The binder covers a long, mostly helical surface of a putative Crp/Fnr family transcriptional regulator from Rhodomicrobium. A strip of leucine, isoleucine and valine runs along this surface, bordered by charged residues and neighboring loops. The binder is a 72-residue minibinder that lays its two helices along the strip.

Target sequence: MLDHKIELLQQVPLFRGLSEELLEAIAAIGQKTFFEADAKLITEGETGSTAYLIMTGKAGCPRIEAGELYVEDLWPGTLVGELGMLVETVHSVSVTAQERLRALAFSRDAFRATMEKHPELAEHISEKLLVRLHGLAAEIRRVDGKLAEIEKSEQAA

Starting binder sequence: DRLEEIIEIFAYFTKEFQKFIRLYRKFERKKKKKDKDKDDKDEIKEFIKKFRKKFKKFLKKLREFLELFEKQ

The two are predicted to dock like this:
């Protein structure tokens, strides 16, 4: 039987494809924490150095779709604040616990130390980030294509 | 360190792309909501021209980075 921590870690896209040994190494540096209802896991405008894997409970993240504001539910297996675990950055959104929520906290220092100890983890993370950069390039081309269509129609008018 | 460089560049391009997308969404909202007078149409054309120029430079930088790392 897989440990519940390992099962949820496997759902994190950044960790997908890691061996159980590496997932266990990541789980070992996770610190148990919890959030009361309405507490923020991360706060927009603040610098972050910790990511949170939701273990139980539910959080919410504000989203805008087609001009409408709504709250997206974030379930167990979601790694909140992922970028802050990798590099110092300012959060672009707040994530709020919608009920009492248990999480594993992963500090940037501990995660970087784990990557130093396990070069195959560092290689995996590098590969995943490069794939995400290729995906970003594809998204940029798609948006530019939409802008080109608008520009063409505006010039014809 | 190769990993550190990849992380820093990933963060940079992700944040810059998010800035462009926020501007694009403001533009779409303004275009759909706005009365279609002459000043609004000129503003739209100028925005698209400036935005596409910056977007193409941004994409070029990202491609150049990816090519360097694929050779390794």
């Amino acid at each position: 039987m897989l440990d519940h921590k390992i099962e949820l870690l496997q759902q994190v896209p950044l960790f997908r494809g890691l061996s159980e040994e590496l997932l266990e190494a990541i789980a070992a540096i996770g610190q148990k924490t919890f959030f009361e209802a309405d507490a923020k896991l991360i706060t927009e405008g603040e610098t972050g150095s910790t990511a949170y894997l939701i273990m139980t409970g539910k959080a919410g993240c504000p989203r805008i779709e087609a001009g409408e504001l709504y709250v997206e539910d974030l379930w167990p297996g979601t790694l909140v604040g992922e970028l802050g675990m990798l590099v110092e950055t300012v959060h672009s959104v707040s994530v709020t616990a919608q009920e009492r929520l248990r999480a594993l906290a992963f500090s940037r220092d501990a995660f970087r130390a784990t990557m130093e100890k396990h070069p195959e983890l560092a290689e995996h993370i590098s590969e995943k980030l490069l794939v995400r950069l290729h995906g970003l390039a594809a998204e940029i081309r798609r948006v530019d294509g939409k802008l080109a269509e608008i520009e063409k129609s505006e010039q014809a008018a | 360190d190769r990993l550190e460089e990849i992380i820093e560049i990933f963060a940079y391009f992700t944040k810059e792309f998010q800035k462009f997308i926020r501007l694009y969404r403001k533009f779409e909202r303004k275009k759909k909501k706005k009365d279609k007078d002459k000043d609004d149409k000129d503003e739209i054309k100028e925005f698209i021209k400036k935005f596409r120029k910056k977007f193409k430079k941004f994409l070029k930088k990202l491609r150049e980075f990816l090519e360097l790392f694929e050779k390794q």

All structures and binding effects here are model predictions, and experiments could give different results. Each candidate carries a mutation in the binder and is compared with the baseline, the best design up to that point.

On a first look, A11V seems neutral for predicted binding. A11, in the first helix, only grazes target L83 and V87. Valine adds a faint touch on target T89, and binder K15 gains a hydrogen bond to the backbone of target V90, but neither brings a net benefit. Alanine is retained.

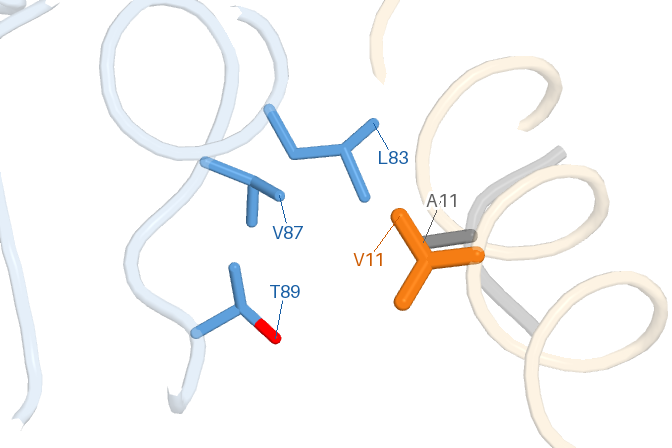
A11V beside target L83, V87 and T89, with the old side chain in gray, the new one in orange and target residues in blue. These views use one predicted model apiece and draw its polar contacts as dashes; the description keeps to bonds found in a majority of the models.

Set against the baseline, R52H is inferior in predicted binding. R52, in the second helix, forms salt bridges with target D144 and E151 and packs against L147 and A148. Histidine, shorter and mostly uncharged, only brushes D144. The loss of reach and charge probably explains the decline, and R52 stays.

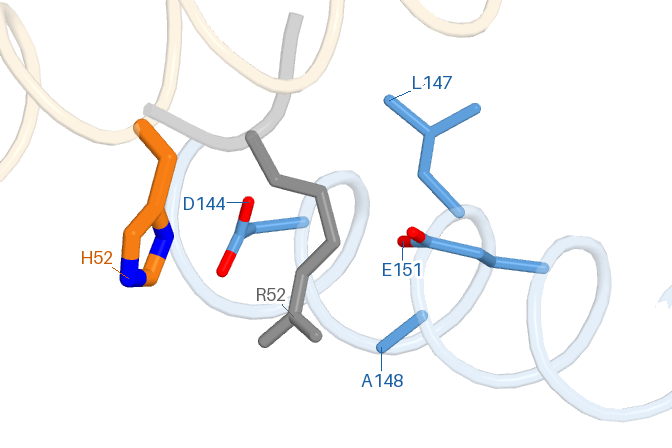
R52H with target D144, L147, A148 and E151.

The model suggests that I7H leaves affinity far lower than before. I7, in the first helix, rests on target L86 and V87, whereas the histidine candidate cannot be placed on the target with confidence. A polar ring is likely a poor partner for this aliphatic patch, and the mutation is dropped.

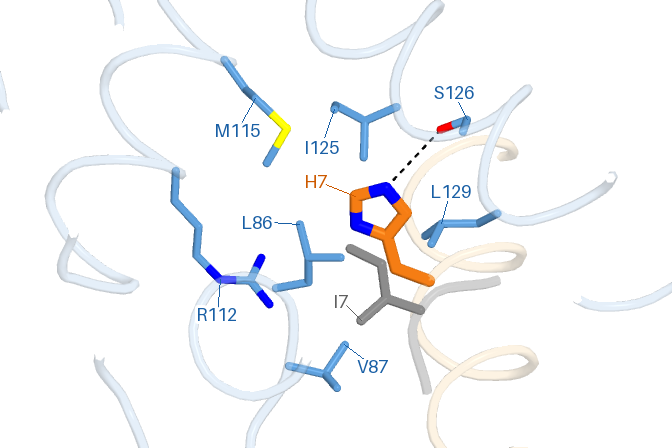
I7H with target L86, V87 and surrounding residues.

The R52N candidate is predicted to bind much less strongly than the baseline. No reliable bound arrangement emerges, so its contacts cannot be described. Asparagine is short and neutral, and presumably cannot replace arginine's pairing with target D144 and E151. It is not adopted.

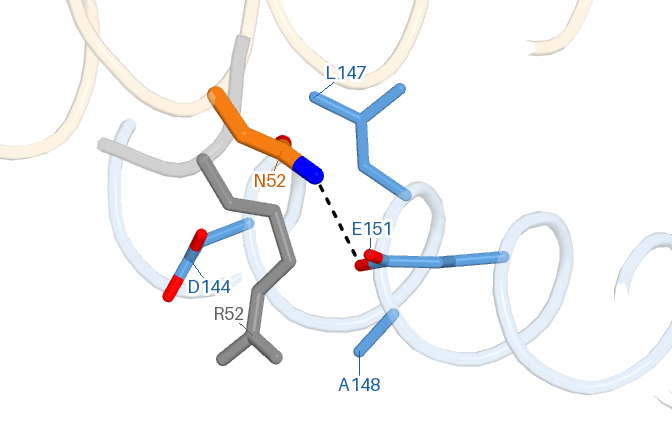
R52N with target D144, L147, A148 and E151.

Carrying K45R, the binder forms a modelled interaction that roughly matches that of the baseline. K45, in the second helix, lies against target E154 at one end of the site, and arginine instead hydrogen-bonds to that residue's backbone. Either long, basic side chain appears acceptable here, and lysine remains.

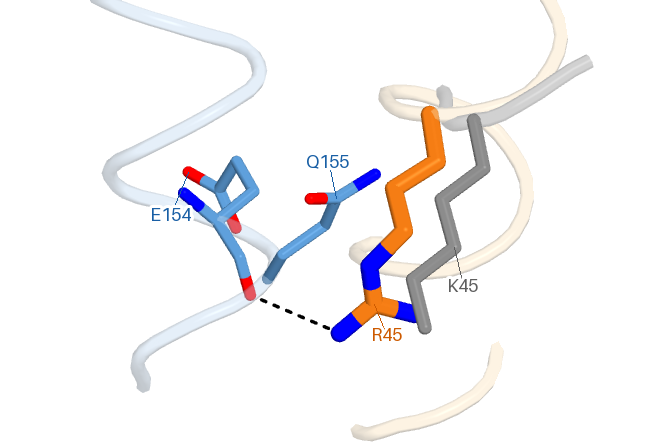
K45R near target E154 and Q155.

F55Y appears to make little difference to predicted binding. F55, in the second helix, packs against target I140, V143 and D144. Tyrosine gives up V143 but adds a hydrogen bond to D144. Binder I44, I48 and F51 gain packing, while binder R52 loses its packing on target L147 and A148, and binder L62 loses target L136. These shifts may cancel, and the baseline is unchanged.

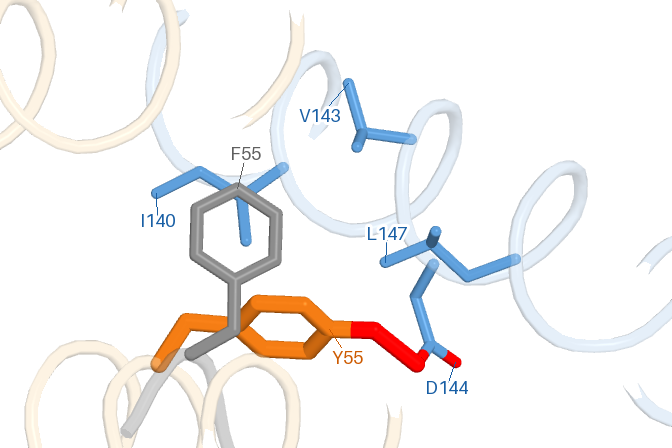
F55Y with target I140, V143, D144 and L147.

Compared with the baseline, Y24E shows poorer computed binding. The ring of Y24, in the first helix, covers target L147, while glutamate barely reaches target V143. Exchanging a broad aromatic surface for a charge probably leaves this part of the nonpolar strip less well covered, so tyrosine is kept.

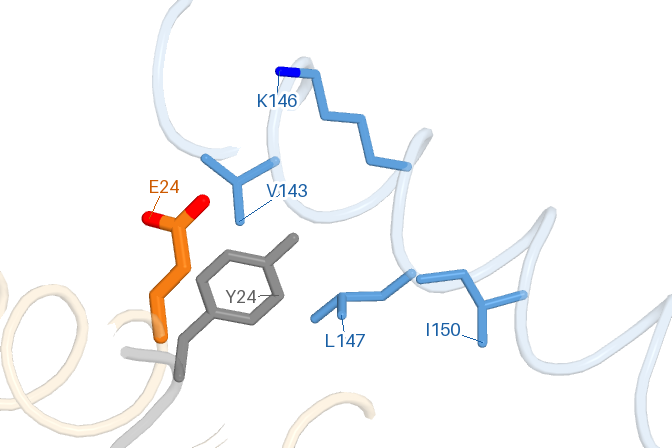
Y24E with target V143, K146, L147 and I150.

According to the model, R52K lowers affinity. Lysine preserves the positive charge and the salt bridge to target E151, but loses the bridge to D144 and the packing on L147 and A148. Together with the histidine and asparagine results, this suggests that charge alone is insufficient and that arginine's long reach and broad guanidinium group matter. R52 is retained.

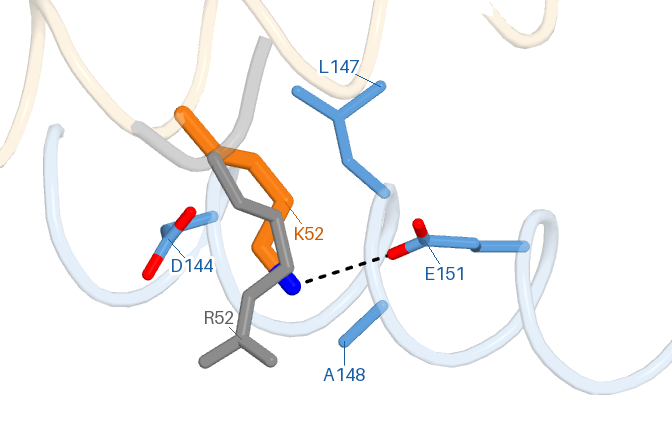
R52K with target D144, L147, A148 and E151.

The L62F candidate is expected to bind less strongly than the baseline. L62, in the second helix, sits against target L133, L136 and A137. Phenylalanine keeps these partners and adds I140, and binder K56 gains contact with target D144, but binder F13 loses target L133. The larger ring may crowd an already well-filled region, and it is set aside.

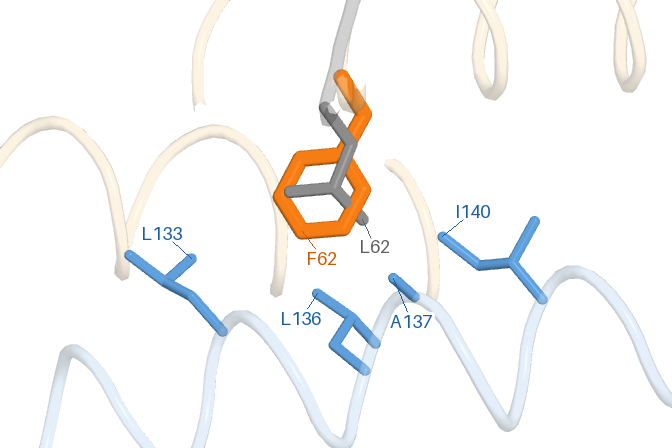
L62F with target L133, L136, A137 and I140.

With F65V, the predicted interaction is about as strong as that of the baseline. F65, in the second helix, touches target L133, while valine makes no lasting contact with the target. Binder F10, F13, L62 and L66 also cover L133 in the baseline, which may make this ring dispensable. The baseline keeps F65.

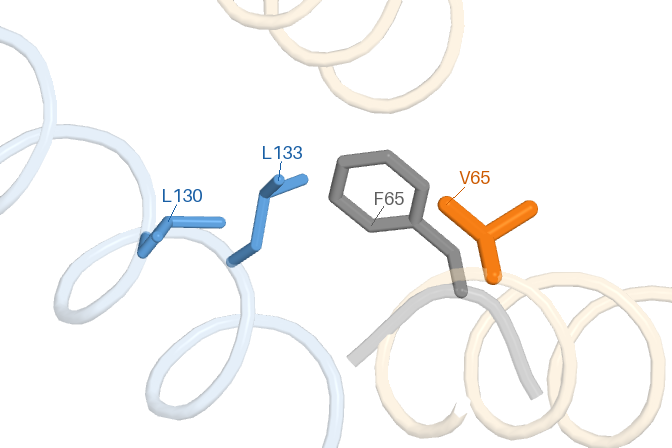
F65V near target L130 and L133.

F55L seems to help predicted binding greatly. Leucine packs against the same target residues as phenylalanine, namely I140, V143 and D144, and binder I48 gains packing on target L147. So small a change in contacts does not account for the size of the effect, although a branched aliphatic side chain may fit this spot better than a flat ring. The F55L candidate becomes the baseline.

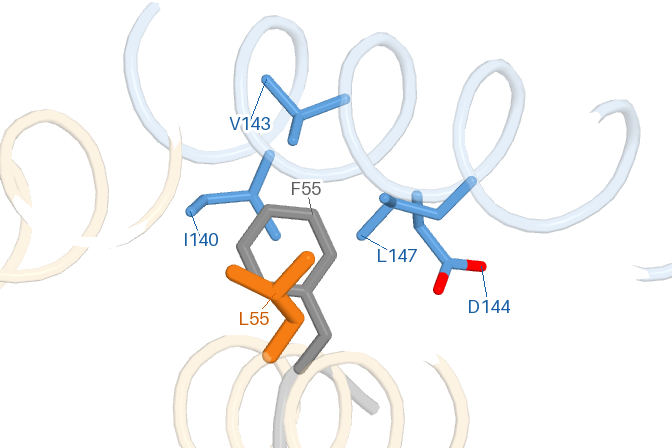
F55L with target I140, V143, D144 and L147.

Against this new baseline, R22N is essentially indistinguishable in computed binding. R22, in the first helix, only skims target S92 in a loop, and asparagine has no consistent partner. Binder F27 also loses contact with target I150. Neither contact appears to contribute much, and the mutation is not carried forward.

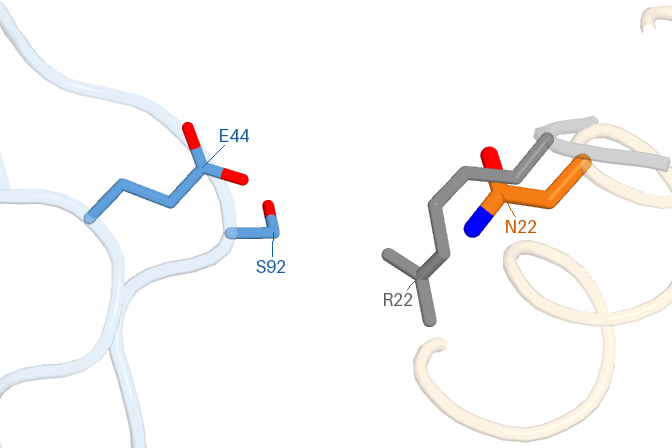
R22N near target E44 and S92.

The model indicates that L62F, now on the F55L background, leaves affinity far lower than before. Phenylalanine again adds target I140 to leucine's partners L133, L136 and A137, and this time binder L66 loses its packing on target H134. A neighboring contact is lost on both backgrounds, which is consistent with crowding by the ring. Leucine stays.

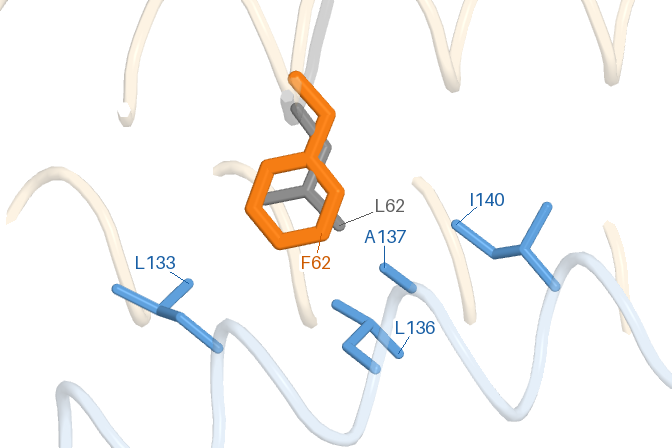
L62F on the F55L background, with target L133, L136, A137 and I140.

The F10M candidate is predicted to bind more weakly than the baseline. F10, in the first helix, packs among target L83, L129, R132 and L133, whereas methionine holds only R132 and L133. The slender, flexible chain apparently cannot fill the space that the ring occupies, and F10 is kept.

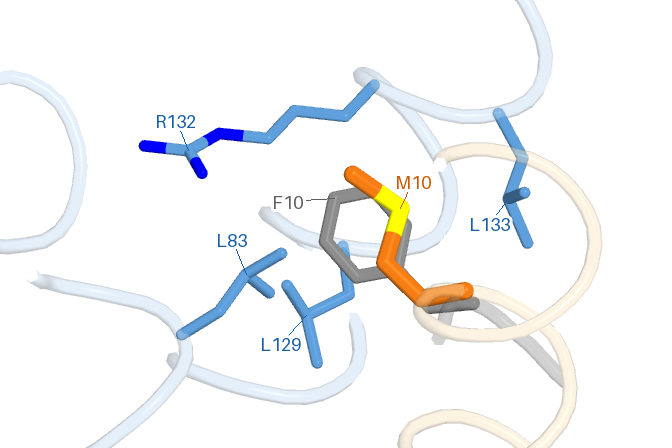
F10M with target L83, L129, R132 and L133.

Bearing E28S, the binder forms a modelled interaction on a par with that of the baseline. Neither side chain at this first-helix position engages the target consistently, which fits the outcome. Elsewhere, binder K56 gains target D144, binder F27 and K31 lose target I150, and binder I48 loses target L147, with no evident net effect. E28 remains.

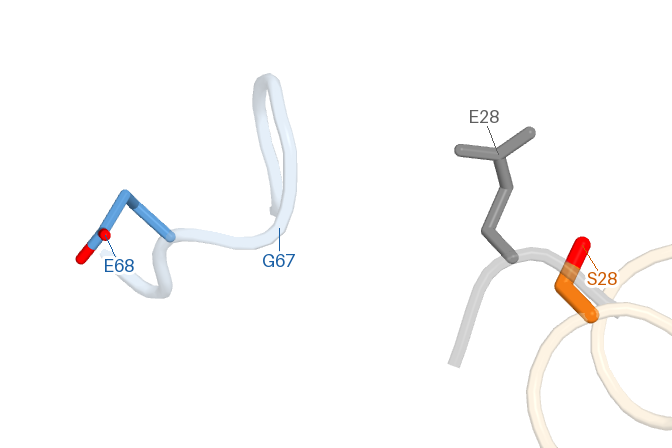
E28S near target G67 and E68.

L55R appears to hurt predicted binding severely. Arginine retains packing on target I140 and D144 and forms a salt bridge with D144, but loses V143. Although binder F20 and F51 gain packing, binder I48 loses target I150, and binder R52 loses target L147 and A148. The salt bridge probably cannot repay the cost of placing a charge on the nonpolar strip and disturbing R52. The mutation is discarded.

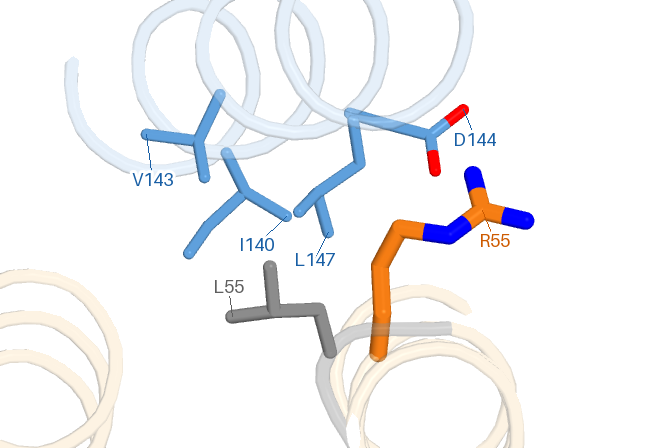
L55R with target I140, V143, D144 and L147.

When L55W is set against the baseline, its computed binding is inferior. Tryptophan keeps leucine's contacts with target I140, V143 and D144 and adds a hydrogen bond to the I140 backbone, while binder F69 loses target L130 some distance away. As with phenylalanine and tyrosine, the aromatic shape may suit this position less well than leucine does. L55 is retained.

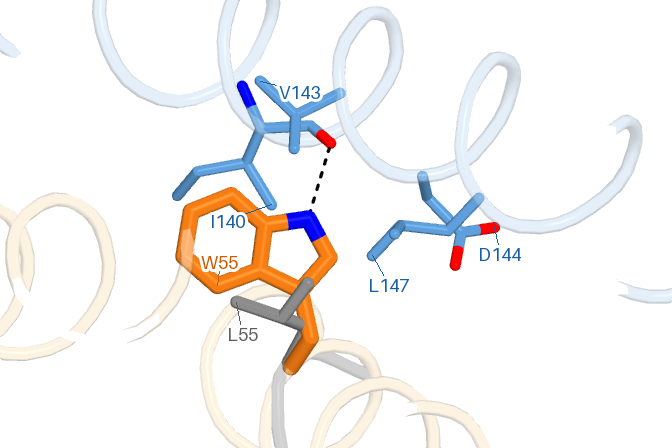
L55W with target I140, V143, D144 and L147.

In the model, F17I leaves affinity much lower than before. F17, in the first helix, spans target L136, E139 and I140. Isoleucine loses E139, and at opposite ends of the interface binder K31 loses target I150 and binder F69 loses target L130. The ring's reach may help seat the whole binder, and phenylalanine stays.

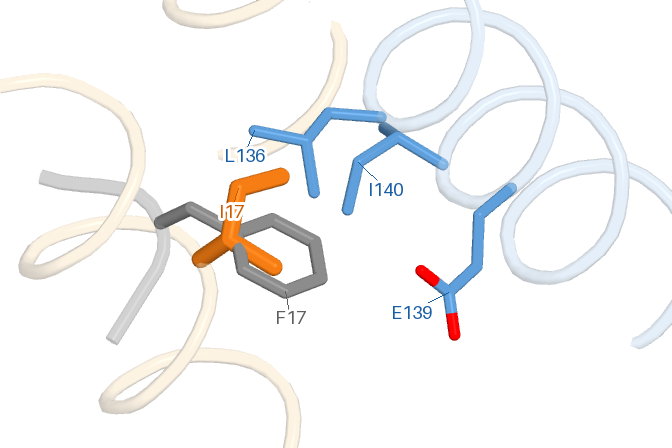
F17I with target L136, E139 and I140.

The R25E candidate is expected to bind more strongly than the baseline. R25, in the first helix, makes only glancing contact with I64 on a target strand, whereas glutamate packs against it. Binder K56 gains target D144 and binder F65 gains target L133, while binder F27 and K31 lose target I150. Closer packing on I64 may contribute, but no new salt bridge appears, and the contacts do not show whether the charge reversal itself helps. R25E is carried forward.

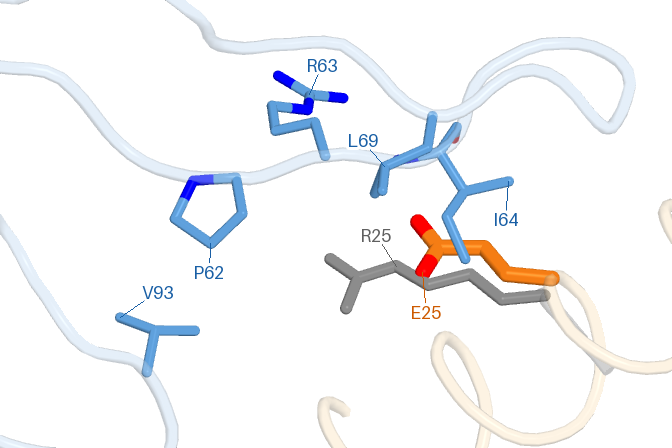
R25E with target I64 and nearby P62, R63, L69 and V93.

The best design overall is F55L+R25E. It is predicted to bind far better than the starting design, and its interface is modelled with confidence.

Final binder sequence: DRLEEIIEIFAYFTKEFQKFIRLYEKFERKKKKKDKDKDDKDEIKEFIKKFRKKLKKFLKKLREFLELFEKQ

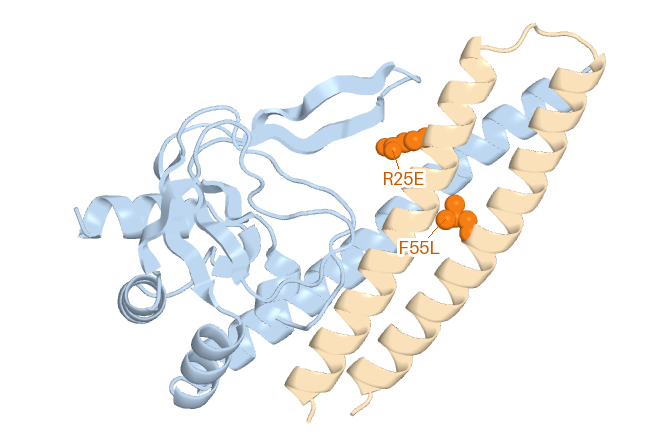
The final complex, with the target in pale blue, the binder in pale orange and the side chains changed by F55L+R25E as orange spheres.

For this target, the predictions favor continuous nonpolar cover of the helical strip, with side-chain shape matched to each position. On the binder's first helix, they favor isoleucine at 7 against target L86 and V87, and aromatic rings at 10, 17 and 24 against the regions around target L129, L136 and L147, respectively. On the second helix, they favor leucine at 55 against target I140 and V143, and leucine at 62 against target L133, L136 and A137. At the edges, arginine is preferred at binder position 52, where it bridges target D144 and E151, and glutamate is preferred over arginine at 25, beside target I64. Binder positions 11, 22, 28, 45 and 65 tolerate the substitutions tried.

The predictions argue against polar or charged replacements at binder positions 7 and 24, arginine at 55, aromatic rings at 55 and 62, slimmer side chains at 10 and 17, and shorter substitutes for R52, even lysine. An added hydrogen bond or salt bridge does not by itself improve predicted binding, and the largest gain comes from a smaller nonpolar side chain that meets the same target residues.